# A Nanobody Against a CheY-like Receiver Domain from Parafilimonas

The target is a CheY chemotaxis protein or CheY-like receiver domain from Parafilimonas; the sequence shown may be one domain of a longer protein.

Target sequence: MPVFKKALFVDDDVIAINISERLLTFNGFAEEVVAKTDGEQAKAFLLHNKADLPDIIFVDLYMSIMSGVEFIKWLNTWQAKENLHVPVYVLSSSMSIDDFNLVSKHQISGYIVKPLTSGHLKEITTKHANKLHHFLKLY

Starting nanobody, numbered sequentially along the chain: QVQLVESGGALVQPGGSLRLSCAASGFTLSSYISRWYRQAPGKEREWVAGMNLDPSYTSYEDSVKGRFTISRDDARNTVYLQMNSLKPEDTAVYYCNVLGTVSYWGQGTQVTVSS

Every structure and every effect on binding described here was computed by a model that predicts complexes and scores their interfaces; nothing was measured, and whether any of these designs really binds is unknown.

Trial 1. The substitution is V102K, in CDR3 of the binder. In the starting design, Val102 lies against Ile124 and Lys127, both on a helix of the target. The variant is a far poorer predicted binder than the starting design, which remains the running best. The model finds no reliable placement for Lys102, so there are no new contacts to read. A likely reason is charge: the substitution brings a positive side chain to a spot beside the target's own Lys127, where a small greasy one had been.

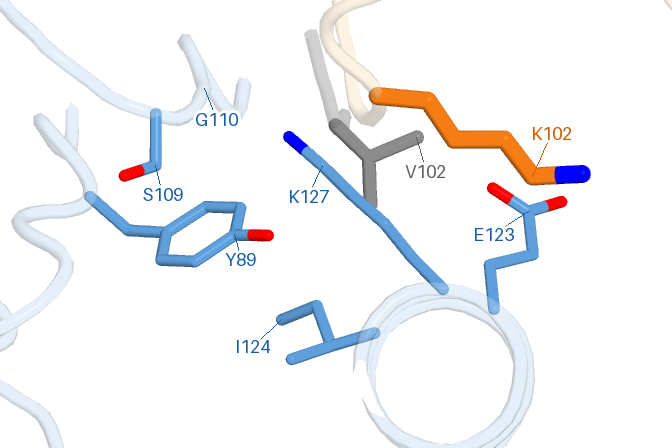
V102K, with the old side chain in gray, the new one in orange and target residues, including Ile124 and Lys127, in blue. Dashes in these pictures mark polar contacts in a single prediction; a bond that most other predictions lack is treated as absent in the text.

Trial 2. R35K changes a CDR1 residue of the binder. The side chain of Arg35 hydrogen-bonds to the backbone of the target's Ser104 and His106, and also rests against Ser104. With lysine here, predicted binding is stronger, and R35K is carried forward in the new running best. Lys35 hydrogen-bonds to the backbone of Val103 and His106 and keeps its contact with Ser104, while the binder's Trp105 now touches Gln107. Lysine retains the positive charge and the ability to hydrogen-bond in a slimmer side chain, which may suit this spot, though the contacts alone don't explain the gain.

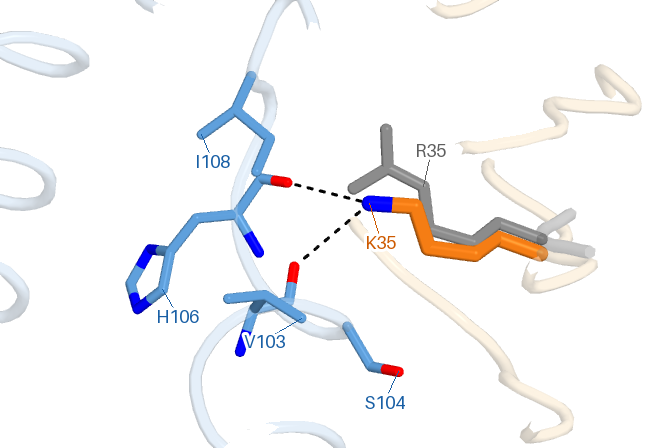
R35K beside the target's Val103, Ser104 and His106.

Trial 3. Three substitutions arrive together: I33L/N52E/V102Y. In the running best, Ile33 (CDR1) touches Met95 and Phe100 of the target, Asn52 (CDR2) also meets Phe100, and Val102 lies on Glu123, Ile124 and Lys127. The combination ranks far worse, and the running best is unchanged. None of the three new side chains has a dependable predicted position. One possible contributor is Glu52, which would set a negative charge against the greasy ring of Phe100, but the trial can't say which change does the harm.

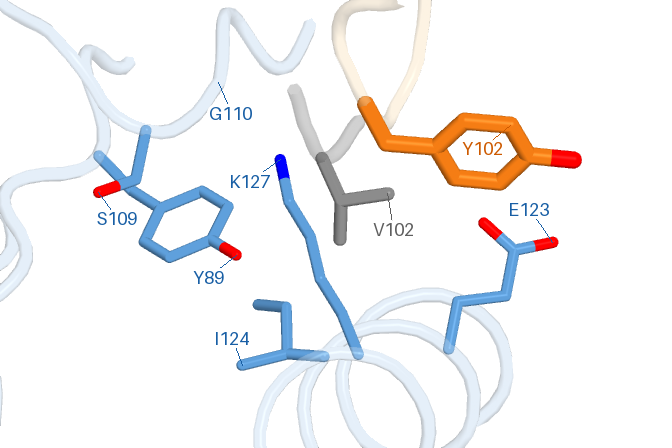
V102Y, one of the three substitutions, near the target's Glu123, Ile124 and Lys127.

Trial 4. The next set is I33W/Y57I/S103H. Ile33 again covers Met95 and Phe100, and Tyr57 (CDR2) touches Ile97 on the target's helix. Ser103 (CDR3) is held mostly by polar contacts: its backbone pairs with that of Ser109 and hydrogen-bonds to Lys127, and its side chain hydrogen-bonds to the backbone of Ser109. By the score this variant is far inferior, so nothing is carried forward. The model doesn't settle on a pose for the new residues. Histidine is much bulkier than serine and may disturb that polar network, but the blame can't be divided among the three.

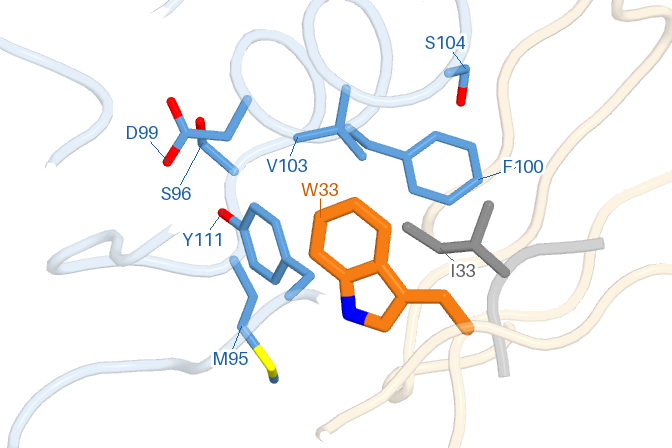
I33W, one of the three substitutions, near the target's Met95, Phe100 and Tyr111.

Trial 5. Y104E falls at the end of the binder's CDR3, where Tyr104 lies against the target's Lys127. The variant scores level with the running best, which stays in place. Glu104 still touches Lys127 and adds a salt bridge to it, as opposite charges allow. Meanwhile, the side chain of the neighboring Ser103 loses its hydrogen bond to the backbone of Ser109. The gain and the loss may roughly cancel.

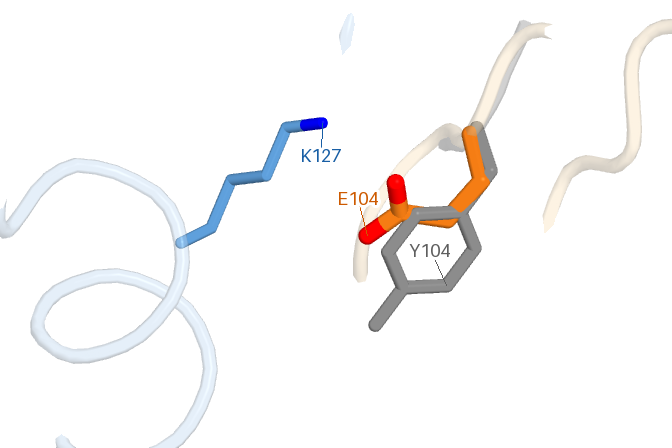
Y104E beside the target's Lys127.

Trial 6. N52Y returns to CDR2 of the binder, where Asn52 makes a single contact, with the target's Phe100. The tyrosine variant ranks better, and N52Y joins R35K in the new running best. Tyr52 touches Met95, Ser96, Ile97 and Phe100, and its side chain hydrogen-bonds to the backbone of Met95. Elsewhere, Val102 of the binder reaches Tyr89. The large aromatic ring probably covers this mostly greasy patch better than the small, polar asparagine, while its hydroxyl group gives it a way to hydrogen-bond.

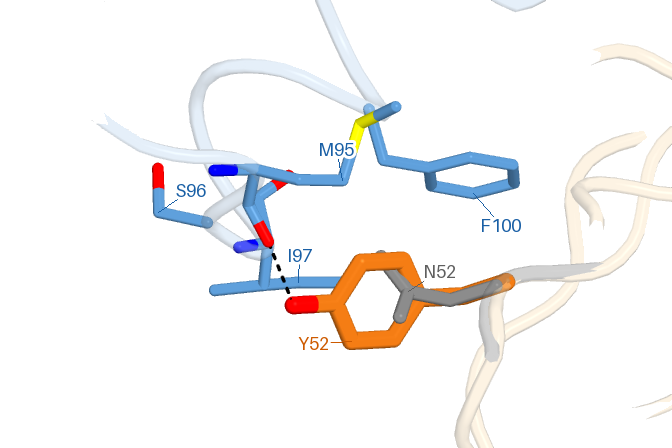
N52Y over the target's Met95, Ser96, Ile97 and Phe100.

Trial 7. I33F is tried by itself. Ile33, in CDR1 of the binder, touches the target's Met95 and Phe100. The phenylalanine variant is a poorer predicted binder, and the running best keeps Ile33. Phe33 holds both contacts and adds Tyr111, and the binder's Thr101 gains Ile112, but Val102 loses Tyr89. On balance the contacts don't account for the drop; a larger ring may need adjustments around it that this design doesn't offer.

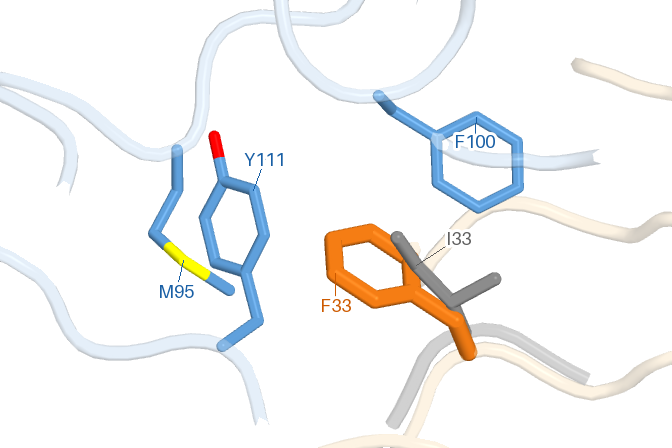
I33F near the target's Met95, Phe100 and Tyr111.

Trial 8. I33F appears again, now in the set I33F/P55G/L99D. Ile33 has the contacts just described. Pro55 (CDR2) has no steady contact with the target, and Leu99 (CDR3) touches Ile108, Gly110 and Tyr111. Together the three are superior by the score, and all are carried forward. Phe33 now meets Met95, Phe100, Val103 and Tyr111. Asp99 keeps only Ile108, Gly55 still touches nothing steadily, and Tyr57 gains Phe100 and Asn101, including a hydrogen bond to the latter. Replacing leucine with the smaller aspartate may leave the ring more room near Tyr111, but P55G and L99D were never tested apart, so their shares are unknown.

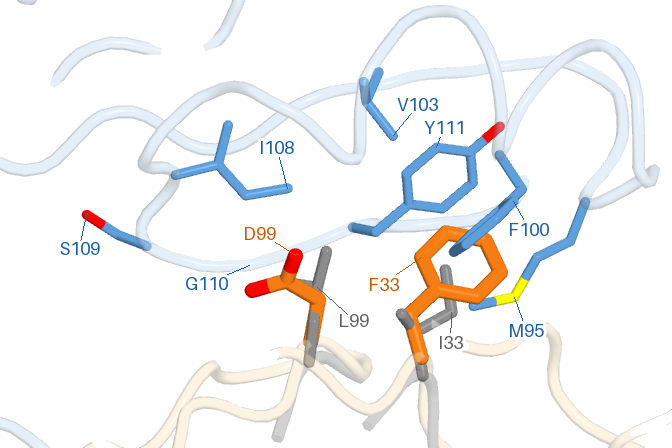
I33F and L99D, two of the three substitutions, near the target's Phe100, Val103, Ile108 and Tyr111.

Trial 9. F33L tests the newly placed CDR1 residue of the binder, whose ring spans Met95, Phe100, Val103 and Tyr111 of the target. This variant is expected to hurt binding badly, and Phe33 stays. Leu33 still reaches Met95 and Phe100 but no longer touches Val103 or Tyr111. Leucine is greasy too, so the likely shortfall is in size and aromatic surface.

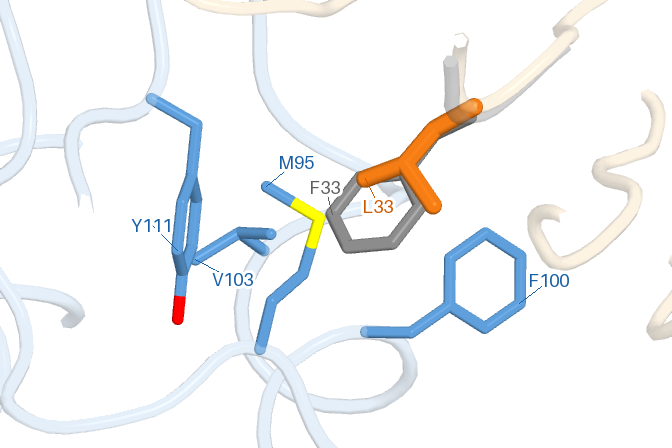
F33L near the target's Met95, Phe100, Val103 and Tyr111.

Trial 10. V102I is a conservative change in the binder's CDR3, where Val102 now touches Tyr89, Glu123, Ile124 and Lys127. Predicted binding is essentially unchanged, and valine is kept. Ile102 makes the same four contacts. Nearby, Thr101 gains a backbone-to-backbone hydrogen bond with Tyr111 and loses its contact with His120. Both side chains are greasy and similar in shape, which fits the even result.

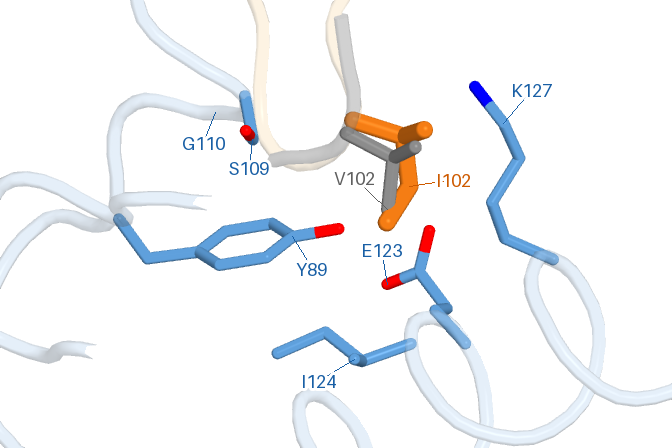
V102I near the target's Tyr89, Glu123, Ile124 and Lys127.

Trial 11. S103D alters the most heavily hydrogen-bonded residue in CDR3. The side chain of Ser103 bonds to the backbone of the target's Ile108, Ser109 and Gly110, while its own backbone bonds to the backbone of Ser109 and to Lys127. The aspartate variant ranks far worse, so serine remains. Asp103 keeps the bonds made by its backbone and gains a salt bridge with Lys127, but all three side-chain bonds to the target's backbone disappear. Their loss probably outweighs the new attraction between charges.

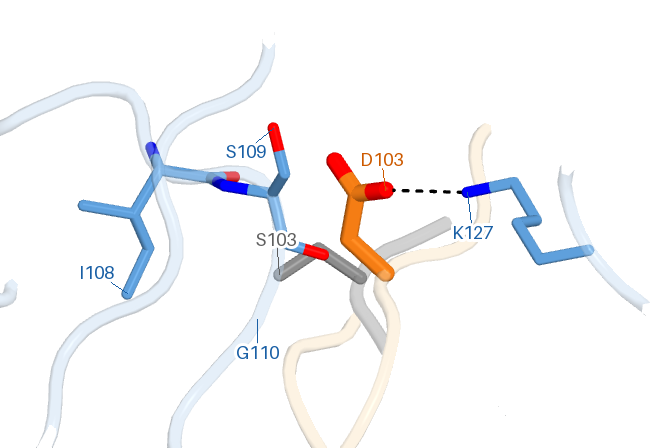
S103D near the target's Ile108, Ser109, Gly110 and Lys127.

Trial 12. F33H/D99T/V102W changes one CDR1 and two CDR3 positions. Phe33 covers Met95, Phe100, Val103 and Tyr111, Asp99 touches Ile108, and Val102 lies on Tyr89, Glu123, Ile124 and Lys127. The triple variant is a far poorer predicted binder, and the running best stands. No trustworthy pose emerges for any of the new side chains. Histidine is more polar than phenylalanine and may suit its greasy surroundings less well, but the three effects can't be separated.

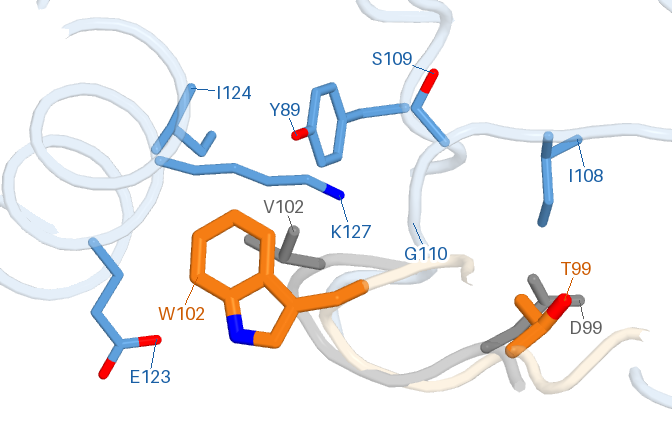
V102W and D99T, two of the three substitutions, near the target's Tyr89, Ile108, Ile124 and Lys127.

Trial 13. Y52P replaces the CDR2 tyrosine, which touches Ser96, Ile97 and Phe100 of the target and hydrogen-bonds through its side chain to the backbone of Met95. Predicted binding is far weaker, and Tyr52 is retained. The model can't place Pro52 with confidence. Proline has neither an aromatic ring nor a side-chain group able to hydrogen-bond, so it can't replace what tyrosine supplies.

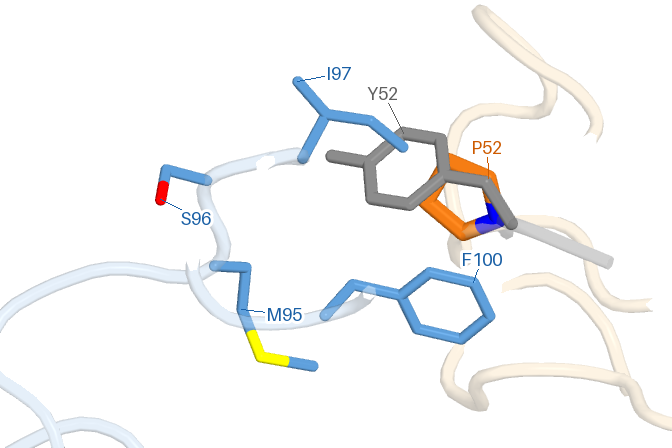
Y52P near the target's Met95, Ser96, Ile97 and Phe100.

Trial 14. Y57P makes the same kind of exchange a little further along CDR2. Tyr57 lies against Ile97, Phe100 and Asn101 on the target's helix and hydrogen-bonds to Asn101. This substitution too is expected to hurt severely, and it is not carried forward. Pro57 has no lasting contact with the target, so both the greasy and the polar parts of tyrosine's role appear to be lost.

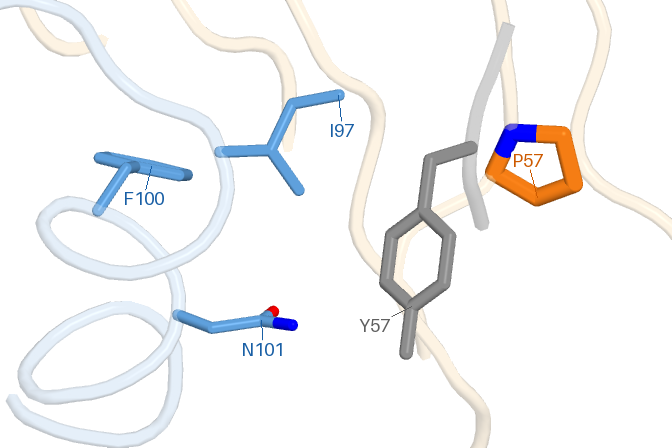
Y57P near the target's Ile97, Phe100 and Asn101.

Trial 15. F33Y/S56I/V102T combines changes in all three CDRs. Phe33 and Val102 have the contacts given in trial 12, while Ser56 makes only a slight contact with Ile97. The set is far inferior by the score, leaving the running best as it was. None of the new residues has a confident position. Tyr33 and Thr102 each add a hydroxyl group where the binder had a purely greasy side chain, a possible cost, though the trial isolates neither.

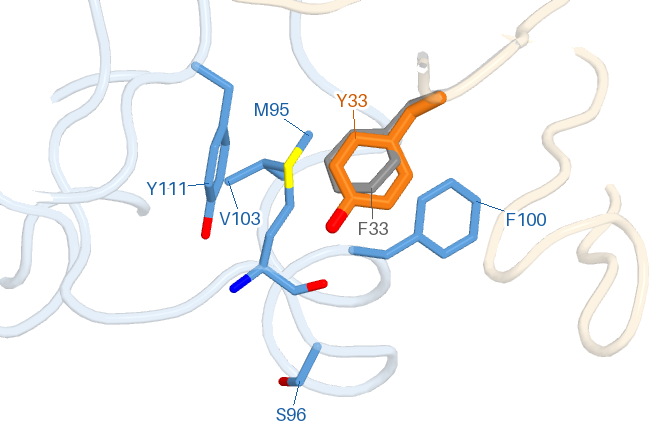
F33Y, one of the three substitutions, laid onto the earlier design's pose near the target's Met95, Phe100, Val103 and Tyr111.

Trial 16. V102Y is now tested alone, at the CDR3 position that faces Tyr89, Glu123, Ile124 and Lys127. The variant ranks worse, and Val102 stays. Tyr102 holds all four contacts, and its side chain hydrogen-bonds to the backbone of His120, yet Thr101 loses its own contact with His120. Tyrosine's extra bulk may crowd its neighbor, at a cost the added hydrogen bond doesn't cover.

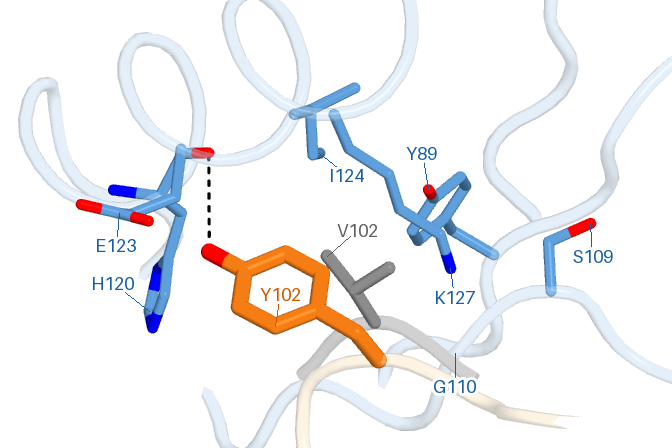
V102Y near the target's Tyr89, His120, Glu123, Ile124 and Lys127.

Trial 17. Y57D returns to the CDR2 tyrosine that touches Ile97, Phe100 and Asn101 and hydrogen-bonds to Asn101. With aspartate, predicted binding is weaker, and Tyr57 is kept. Asp57 still touches Ile97 and hydrogen-bonds to Asn101, and the binder's Trp47 gains a hydrogen bond to Ser104, but the contact with Phe100 is gone. Aspartate can keep the polar part of the role but has no ring to lay against Phe100.

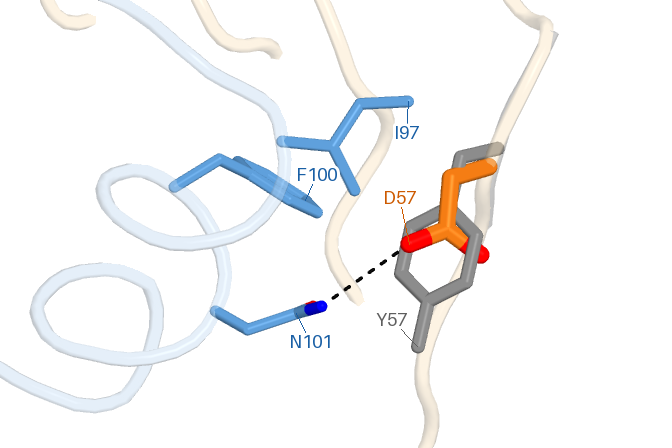
Y57D near the target's Ile97, Phe100 and Asn101.

The overall best is the design from trial 8, which carries I33F/R35K/N52Y/P55G/L99D relative to the start and is a far better predicted binder than it.

Final design: QVQLVESGGALVQPGGSLRLSCAASGFTLSSYFSKWYRQAPGKEREWVAGMYLDGSYTSYEDSVKGRFTISRDDARNTVYLQMNSLKPEDTAVYYCNVDGTVSYWGQGTQVTVSS

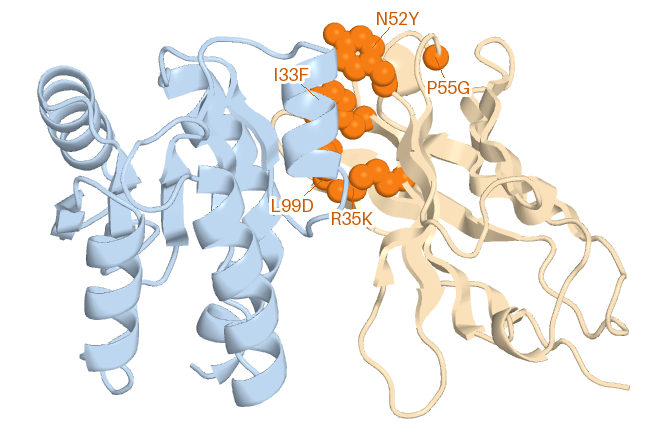
The whole final complex, with the target in pale blue, the binder in pale orange and the side chains that differ from the start as orange spheres.

What this target wants from a binder, as far as the predictions go, is a greasy, largely aromatic surface flanked by precise polar contacts. Around Met95, Ile97 and Phe100, they favor tyrosine at binder positions 52 and 57, where a ring and a hydrogen-bonding group work together. Proline fails badly at both, and aspartate at 57 recovers only part of the role.

Position 33 favors phenylalanine, but only in context: it scored worse than isoleucine when introduced alone, and better alongside P55G and L99D. Once it is in place, leucine is a poor substitute. Histidine and tyrosine were tried there only within failed sets, so their own effects remain open, as do the separate merits of Gly55 and Asp99.

At position 35, lysine is preferred to arginine for bonding to the target's backbone. Position 102, facing Ile124 and Lys127, needs a compact greasy side chain: valine and isoleucine are equivalent, tyrosine is worse and lysine much worse. Position 103 should stay serine, whose small polar side chain bonds to the backbone of the 108–110 loop and strand.

Lys127 invites acidic partners, but a salt bridge to it brought no net gain at position 104 and accompanied a large loss at 103. The predictions therefore favor keeping the existing hydrogen bonds over adding charge, and avoiding positive charge beside Lys127.